# Fitting an antibody to a tail assembly chaperone

A tryptophan stood out on one helix of the target, a tail assembly chaperone from Lactobacillaceae, with a hydrophobic surface on one side and an acidic loop on the other. The binder was an antibody Fv. Structures were computed, as was every verdict on whether binding rose, fell or held steady; nothing was measured.

Target sequence, possibly a single domain: MLKLDLRNKDGKVEHFQETFVPALKLIEGLKLTPENFPDLDESDWMEKNAEFMASCFEDKSVTKQRILDGVAAWDFNKVFNTFNQQLFGIDPKKVAASESAEKKH

Starting design: VH: EVQLVQSGAEVKKPGSSVKVSCKASGYFFTQFPIHWVRQAPGQGLEWIGYIEPLLGDKKYAQKFQGRVTLTSDKSTSTAYMELSSLRSEDTAVYYCARIKSGKKRRLVWGQGTTVTVSS VL: DIQMTQSPSSLSASVGDRVTITCRASEHIGKSLSWYQQKPGKVPKLLIYNADSLEEGVPSRFSGSGSGTDFTLTISSLQPEDVATYYCQHNDFRYLTFGQGTRLEIK

Folding the sequences together gives this model.
């Protein structure tokens, strides 16, 4: 499940979610690497990441521009990192527990 | 602004291990590999390896294979380099570095961590 | 694996001299080569990117040339503040490859 919270033009936070994301988006997300896009600068990456996040929602009101306008500047890296954890099924609690179990064996 | 901030200097005995941290900020930590490089006194720059933080993919220079472990913590945007079985020849400044995207492909360096291996 | 070989390993020159440092790649790398200046206790500083493009704030006495496997860094008129070690560097995001360095001193 993907969740995204975006501030609208009235200053209210709107809550978006997606319960089905095609497996194709995993492939697209894994290809978002500097090796594959060596000429993108840091601002280009911000736009690329916003575009990718928007593409994962069937709700077409969730656009690149809506994301760039609706996320506070100091939160954008955190929002994208959370999005990646949701998309790739990476649960920080699950990963930490698995690593601890391996160490304890 | 992309920044890499490393842990402080370490003095170690031969045969022990050292773990150096590199906290990243100002970019999308999981999209860019972190490289580790060292420089012994009066010597050149020596590549140790890299880690790609999203899935934990890593590669080590052959010289360090079996003694180095690269890890990362996505929740804190921190990369780690652990070097075991330390010898006096491992005395060096250890850097983390990231290749900044764009046409220039600049290196962003951490400030360096001095590791001294002595009895 | 691509290797970068610099020449010379060290050199000594007078203020005002023209200085030339060369770098050879073991494979064809196009123009994917950078030149760095490193002073003791400092991280390397970018001088030249894409073989021949001058970084912002770098004095115009520095220039680079070459393509393919053979590259040159030139200082047209050596200044006292140019005493440093110089490195060529190639990367493809999965590797960092440095030349062994060239130590430059004033006579």
């Amino acid at each position: 499940m993907l969740k995204l919270d975006l501030r609208n033009k009235d200053g209210k936070v709107e809550h978006f979610q997606e319960t089905f994301v095609p497996a194709l988006k995993l492939i697209e997300g894994l290809k978002l690497t500097p090796e594959n896009f060596p000429d993108l600068d840091e601002s280009d990456w911000m736009e690329k990441n916003a575009e990718f996040m928007a593409s994962c929602f069937e709700d077409k009101s969730v656009t690149k521009q809506r994301i760039l306008d609706g996320v506070a500047a100091w939160d954008f890296n955190k929002v994208f990192n959370t999005f990646n954890q949701q998309l790739f099924g990476i649960d920080p609690k699950k990963v930490a527990a698995s690593e601890s179990a391996e160490k304890k064996h | 602004e992309v920044q890499l901030v490393q842990s402080g200097a370490e003095v170690k005995k031969p045969g022990s291990s050292v773990k150096v941290s590199c906290k990243a900020s100002g970019y999308f930590f999981t999209q860019f590999p972190i490289h580790w490089v060292r420089q012994a006194p009066g010597q050149g720059l020596e590549w140790i390896g890299y880690i790609e933080p999203l899935l934990g993919d890593k590669k080590y220079a052959q010289k360090f294979q079996g003694r180095v472990t690269l890890t990362s913590d996505k929740s804190t945007s921190t990369a780690y380099m652990e070097l075991s079985s330390l010898r006096s020849e491992d005395t060096a400044v250890y850097y983390c570095a990231r290749i900044k995207s764009g046409k220039k492909r600049r290196l962003v360096w951490g400030q360096g961590t001095t590791v001294t291996v002595s009895s | 694996d691509i290797q970068m070989t610099q020449s010379p390993s060290s050199l000594s020159a007078s203020v005002g001299d023209r200085v030339t440092i060369t770098c050879r790649a073991s494979e064809h790398i196009g123009k994917s080569l950078s030149w760095y200046q490193q002073k003791p206790g400092k991280v390397p500083k970018l001088l030249i990117y894409n073989a021949d493009s001058l970084e912002e704030g770098v004095p115009s006495r520095f220039s680079g040339s070459g393509s393919g496997t053979d590259f040159t860094l030139t200082i047209s008129s050596l200044q006292p503040e140019d005493v440093a070690t110089y490195y060529c560097q190639h990367n493809d995001f999965r590797y960092l490859t440095f030349g062994q360095g060239t130590r430059l001193e004033i006579k």

Numbering runs sequentially along each chain. Antibody residues carry VH or VL, and all others belong to the target. Each candidate was built on and compared with the incumbent, the best design so far.

## The helical face and the acidic loop

The first candidate combined VH G26P, L54P, L55M and R98K. VH Gly26 had grazed Asn77, VH Leu54 and Leu55 had rested on Phe88 and Leu30, and VH Arg98 had formed a salt bridge with Glu42. Predicted affinity decreased. No reliable pose emerged; the prolines may have strained their loops, but no substitution could be singled out.

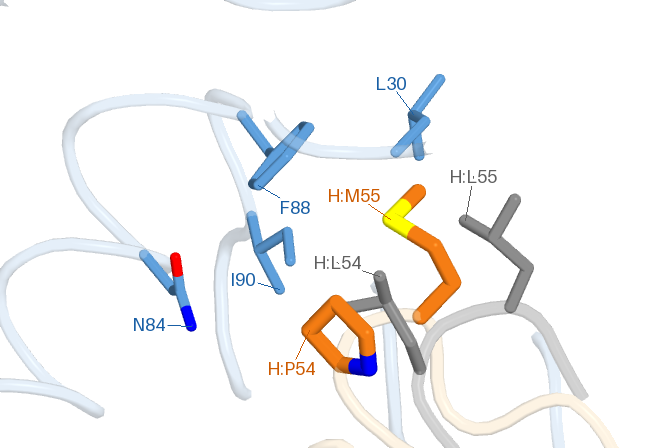
VH L54P and L55M near Leu30 and Phe88, with old side chains gray, new ones orange and target residues blue. Each close-up shows one of several predicted models, with close polar atoms joined by dashes; the text follows the consensus of the predictions, so the two can differ.

VH F28K replaced a ring that lay against Trp45, Met46, Phe76, Asn77 and Phe80. This candidate was far less likely to bind, by the model. Its placement was uncertain, but a charge would presumably be costly on so hydrophobic a patch.

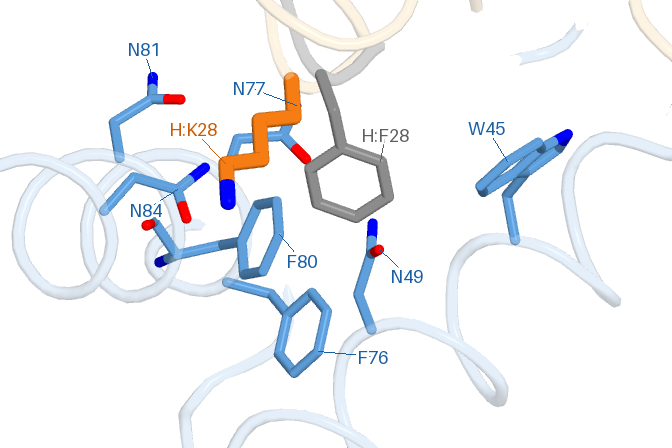
VH F28K, laid onto the earlier pose, near Trp45, Phe76 and Phe80.

VH G102V altered a glycine whose backbone hydrogen-bonded to the backbones of Pro38 and Leu40. It underperformed in silico, with no dependable pose. Glycine permits turns and close approaches that other residues resist, and this pairing may have needed them.

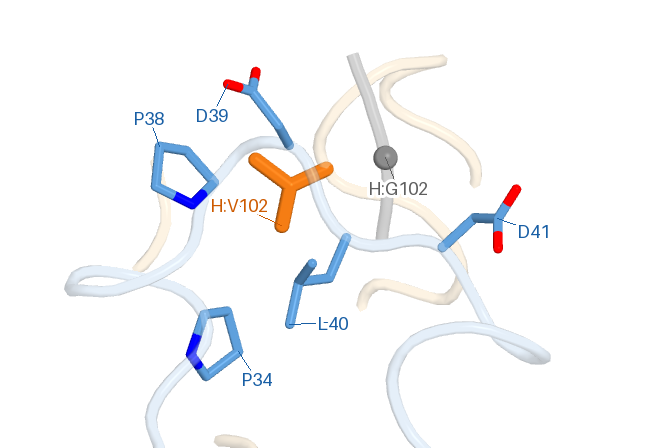
VH G102V beside Pro38 and Leu40.

Next door, VH S101F removed a serine that hydrogen-bonded to Glu42, Trp45 and the Leu40 backbone. The substitution was computed to be unfavorable. The complex could not be modelled with confidence; perhaps the ring was too bulky.

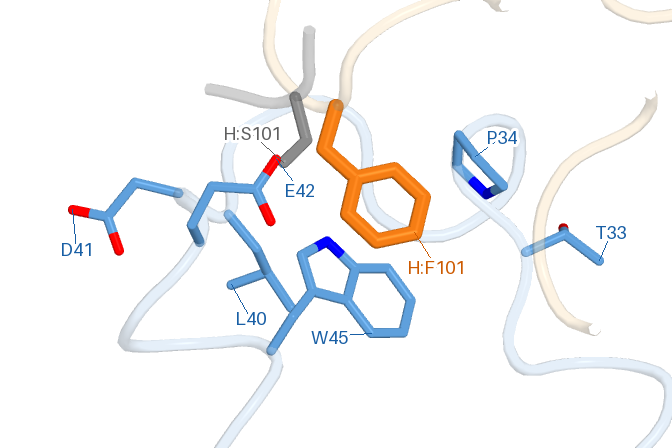
VH S101F among Leu40, Glu42 and Trp45.

## CDR-H1 and CDR-L3

The next candidate joined VH Y27A and F28Y with VL F93N and R94N. VH Tyr27 had brushed Glu42 and Asn77, and VH Phe28 had covered the hydrophobic patch. VL Phe93 had leaned on Pro34 and Pro38, while VL Arg94 paired with Glu35. Predicted affinity fell sharply. No convincing pose remained, possibly because both chains had their contacts disturbed at once.

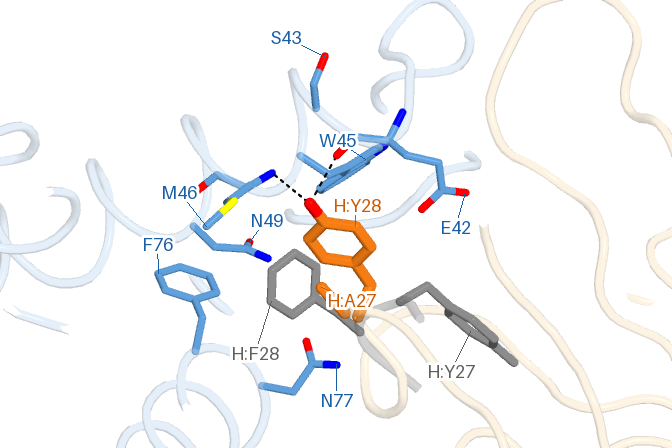
VH F28Y and Y27A near Glu42, Trp45 and Phe76.

VH F28S and G102F came with VL F93M and R94P, changing the residues that met the hydrophobic patch, the loop backbone, the prolines and Glu35, respectively. A much weaker binder was expected. Without a trustworthy pose the cause stayed open, though serine offers little nonpolar surface and proline cannot form a salt bridge.

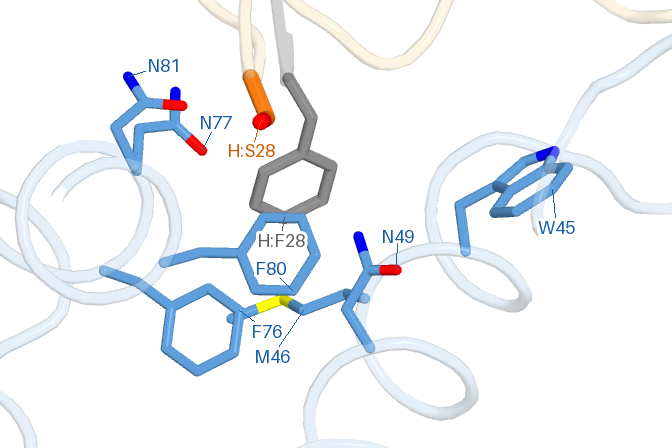
VH F28S, laid onto the earlier pose, near Trp45, Phe76 and Phe80.

## Around Trp45 and the prolines

VH S101E revisited the serine bonded to Leu40, Glu42 and Trp45. Predicted affinity increased, and this candidate became the incumbent. The glutamate packed against Asp41, Glu42 and Trp45, and VH Lys74 gained a backbone hydrogen bond to Gln85. Yet the new charge sat near Glu42, which lost its salt bridge to VH Arg98, and VH Gly102 lost its bond to Pro38. The packing may have compensated, but the contacts did not clearly explain the gain.

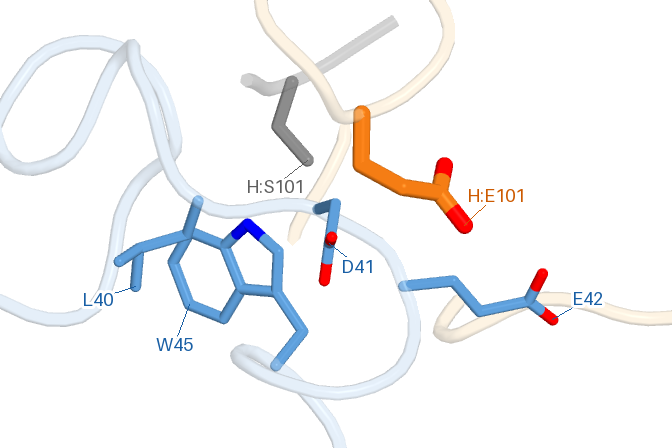
VH S101E beside Asp41, Glu42 and Trp45.

VH F32A trimmed away a ring that touched Pro34 and Trp45. The model rated binding less likely. Alanine made no lasting contact, the antibody shifted, and VH Phe28 left Trp45 and Phe80, suggesting that the deleted ring had braced its neighbors.

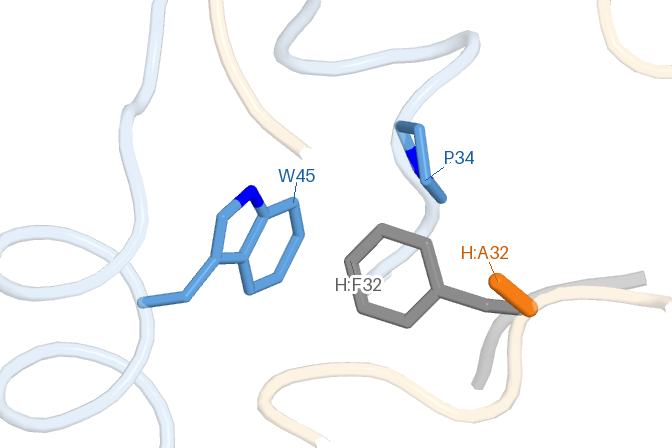
VH F32A opposite Pro34 and Trp45.

VH G102Y changed the glycine still paired with the Leu40 backbone. It was computed to be unfavorable. Tyrosine reached Pro34, Glu35 and Pro38, and salt bridges formed to Asp39 and Glu42. However, the pose moved and CDR-H1 lost backbone hydrogen bonds to Asn77 and Asn81, which, along with the lost Leu40 pairing, probably outweighed those gains.

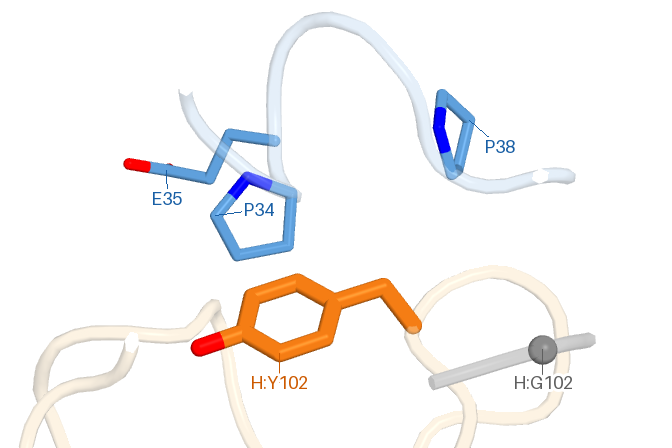
VH G102Y near Pro34, Glu35 and Pro38, with the old binder laid onto the new pose.

VH K103N and VL F93I replaced a lysine lying against Asp39 and a ring spanning Pro34, Glu35 and Pro38. The pair underperformed badly in silico. Asparagine only skimmed Pro38 and Asp39, isoleucine missed Pro38, and CDR-H1 lost hydrogen bonds to Asn81. Removing either the charge beside the acidic loop or the aromatic ring could have been responsible.

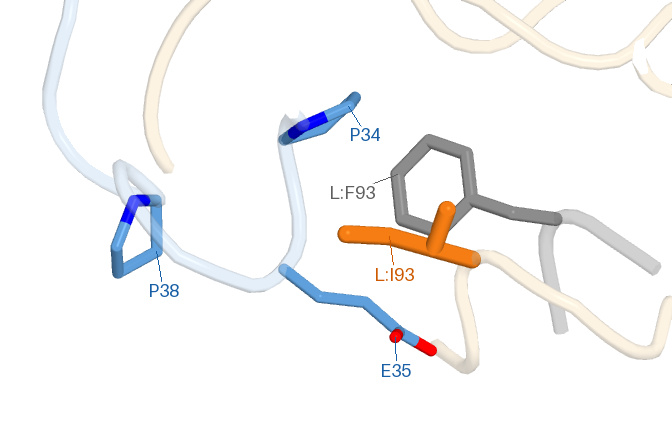
VL F93I facing Pro34, Glu35 and Pro38.

VH L55K and VL F93W changed the leucine on Leu30 and that same ring. This candidate was expected to be a stronger binder and took over as incumbent. Lysine still packed on Leu30, and tryptophan on Pro34 and Glu35, though not Pro38. A broad ring suits a proline, and lysine complements an acidic target, but neither substitution was tested alone.

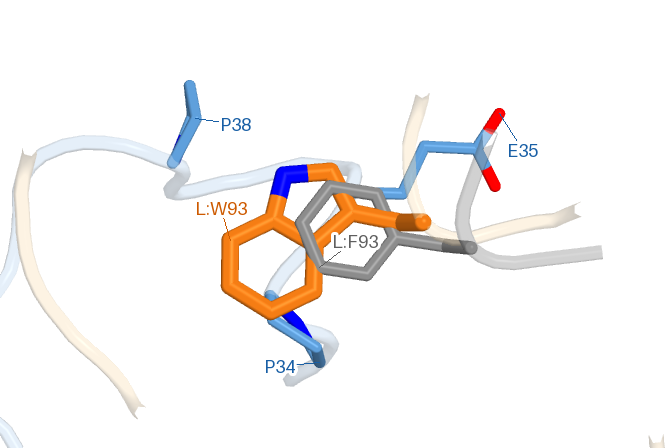
VL F93W facing Pro34, Glu35 and Pro38.

## The rim near Glu42 and Thr33

VH K100G removed a lysine that only grazed Glu42. Predicted affinity dropped. Glycine made no steady contact, although VH Glu101 no longer crowded the charge of Glu42. The lysine may have supplied longer-range attraction, or a second glycine may have loosened the loop.

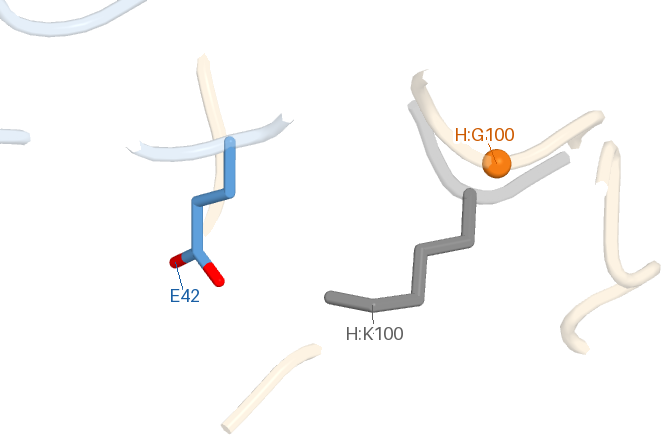
VH K100G near Glu42.

VH E52L replaced a glutamate with no stable target contact. Predicted affinity was about the same, so the incumbent stayed. Leucine just reached Thr33, apparently too lightly to matter.

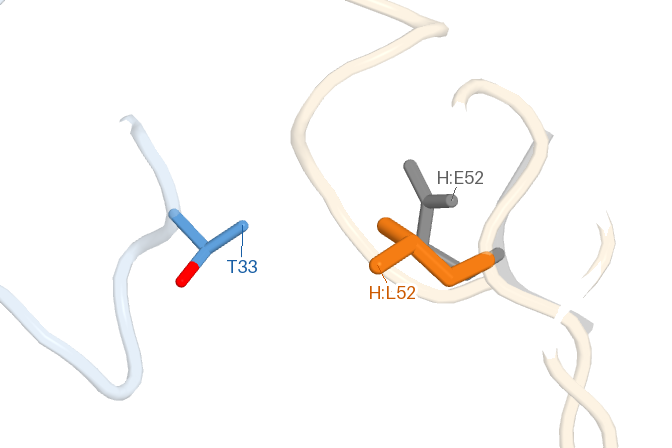
VH E52L near Thr33.

## The asparagines and their neighbors

Another candidate grouped VH G26R, F29H, T30V and R105P. The backbones of VH Gly26 and Phe29 had hydrogen-bonded to Asn77 and Asn81, respectively; VH Thr30 had bonded to Asn81 and Asn84; and VH Arg105 had brushed Pro38. The combination was computed to be strongly unfavorable. No credible pose was found, and a reshaped CDR-H1 was only one possible cause.

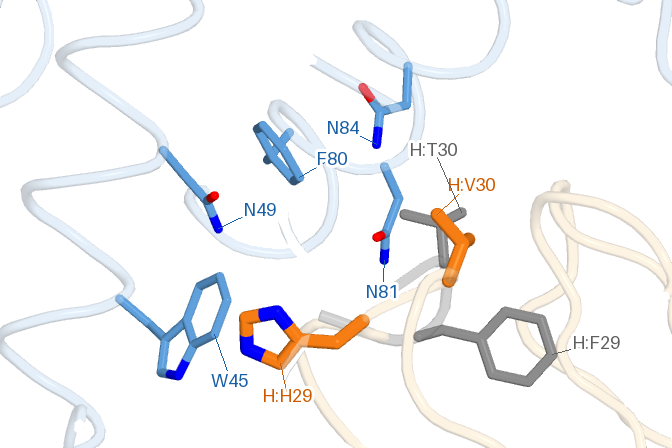
VH T30V and F29H, laid onto the earlier pose, near Phe80, Asn81 and Asn84.

VH G26S and E101H altered the glycine bonded to Asn77 and the glutamate against Asp41, Glu42 and Trp45. The candidate underperformed in silico. Histidine kept that packing and hydrogen-bonded to the Glu42 backbone, but serine hardly met Asn77, and VH Phe29 lost its bond to Asn81. Relieving the charge clash evidently did not suffice, perhaps because CDR-H1 loosened.

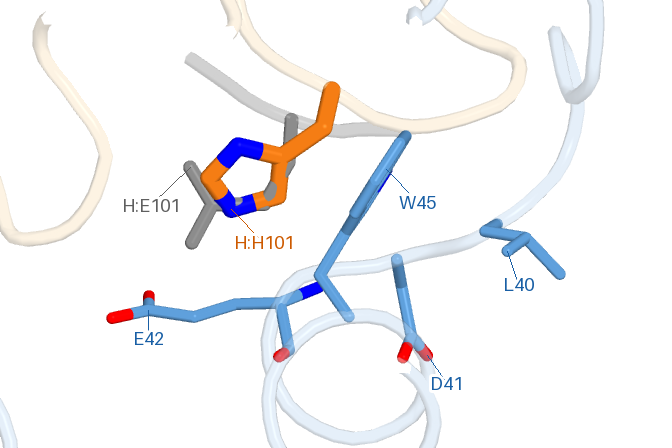
VH E101H beside Asp41, Glu42 and Trp45.

VH F28I, T30I, E52L and E101A arrived together. They replaced the ring on the hydrophobic patch, the threonine bonded to Asn81 and Asn84, the idle glutamate, and the glutamate beside Glu42. By the model, this candidate was more likely to bind, making it the incumbent.

VH Ile28 packed on Asn49 and Phe80, VH Ile30 on Asn84 and Phe88, and VH Leu52 on Thr33. VH Ala101 kept its predecessor's packing and added a backbone hydrogen bond to Glu42, whose salt bridge with VH Arg98 returned. VH Gln31 gave up Phe80 and its bond to Leu32, instead packing on Leu32 and hydrogen-bonding to Trp45. Broader hydrophobic coverage and less repulsion plausibly helped, but the credit belonged to the set.

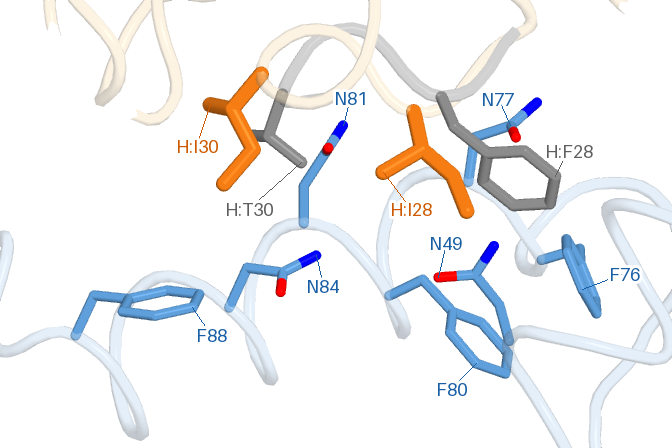
VH F28I and T30I along Asn49, Phe80, Asn84 and Phe88.

## CDR-L1 and the loop-facing side

VL G30D changed a glycine that had no regular contact with the target. It was computed to be roughly neutral and was not kept. The aspartate also stayed clear, which probably explained why.

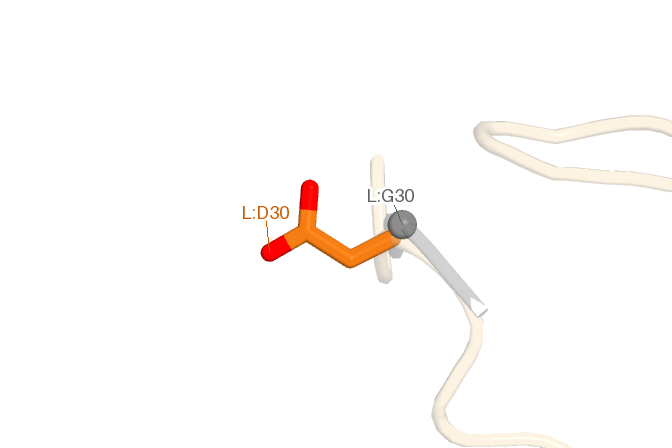
VL G30D, with no target residue close enough to draw.

VH L52H and G102L replaced the leucine on Thr33 and the glycine paired with Leu40. Predicted affinity decreased steeply. Histidine still met Thr33, while leucine packed on Pro34, Leu40 and Trp45, and the backbone pairing passed to VH Lys103. VH Lys55 left Leu30 for a salt bridge with Glu35, and VH Arg98 lost Glu42. The earlier single substitutions made the glycine's loss a likely contributor, though histidine could not be cleared.

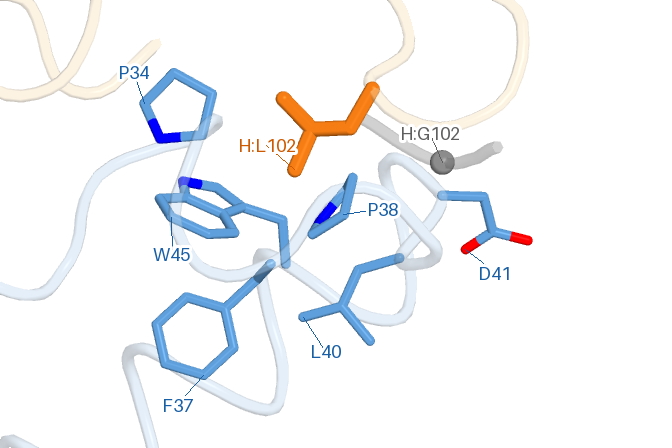
VH G102L among Pro34, Leu40 and Trp45.

## What the target wants

The best design overall carried VH F28I, T30I, E52L, L55K and S101A with VL F93W. It was expected to be a much stronger binder than the start, and its interface was modelled with confidence.

Final design: VH: EVQLVQSGAEVKKPGSSVKVSCKASGYIFIQFPIHWVRQAPGQGLEWIGYILPLKGDKKYAQKFQGRVTLTSDKSTSTAYMELSSLRSEDTAVYYCARIKAGKKRRLVWGQGTTVTVSS VL: DIQMTQSPSSLSASVGDRVTITCRASEHIGKSLSWYQQKPGKVPKLLIYNADSLEEGVPSRFSGSGSGTDFTLTISSLQPEDVATYYCQHNDWRYLTFGQGTRLEIK

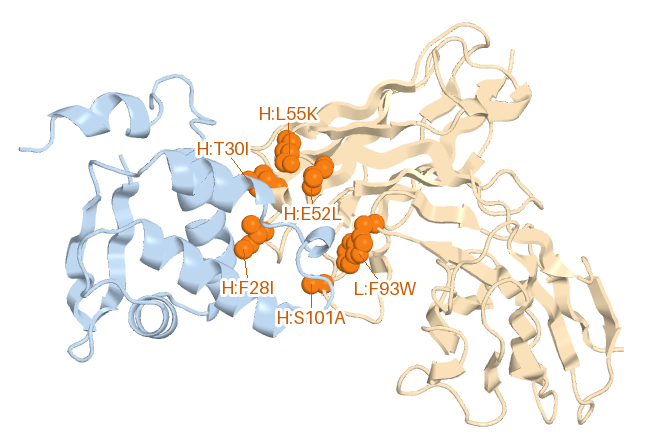
The final complex, with the target pale blue, the binder pale orange and side chains that differ from the start as orange spheres.

On the helical face, the predictions favored hydrophobic side chains at VH 28, 30 and 54, covering Phe80, Phe88 and Leu30. Around Trp45 they favored the ring of VH Phe32, with VH Gln31 supplying hydrogen bonds. A large aromatic at VL 93 suited Pro34, although the evidence came from combined substitutions.

Along the acidic stretch, the preferred design kept VH Gly102 for backbone pairing with Leu40 and placed alanine at VH 101, where glutamate had also served. Positive side chains flanked them: VH Arg98 and Lys100 at Glu42, VH Lys103 at Asp39, and VL Arg94 at Glu35.

The predictions argued against charged or polar residues at VH 28, rings at VH 101, stripping the side chain from VH 32 or 100, and adding bulk at VH 102. Extra contacts generally did not pay when they came with the loss of CDR-H1's hydrogen bonds or the glycine's hold on the loop.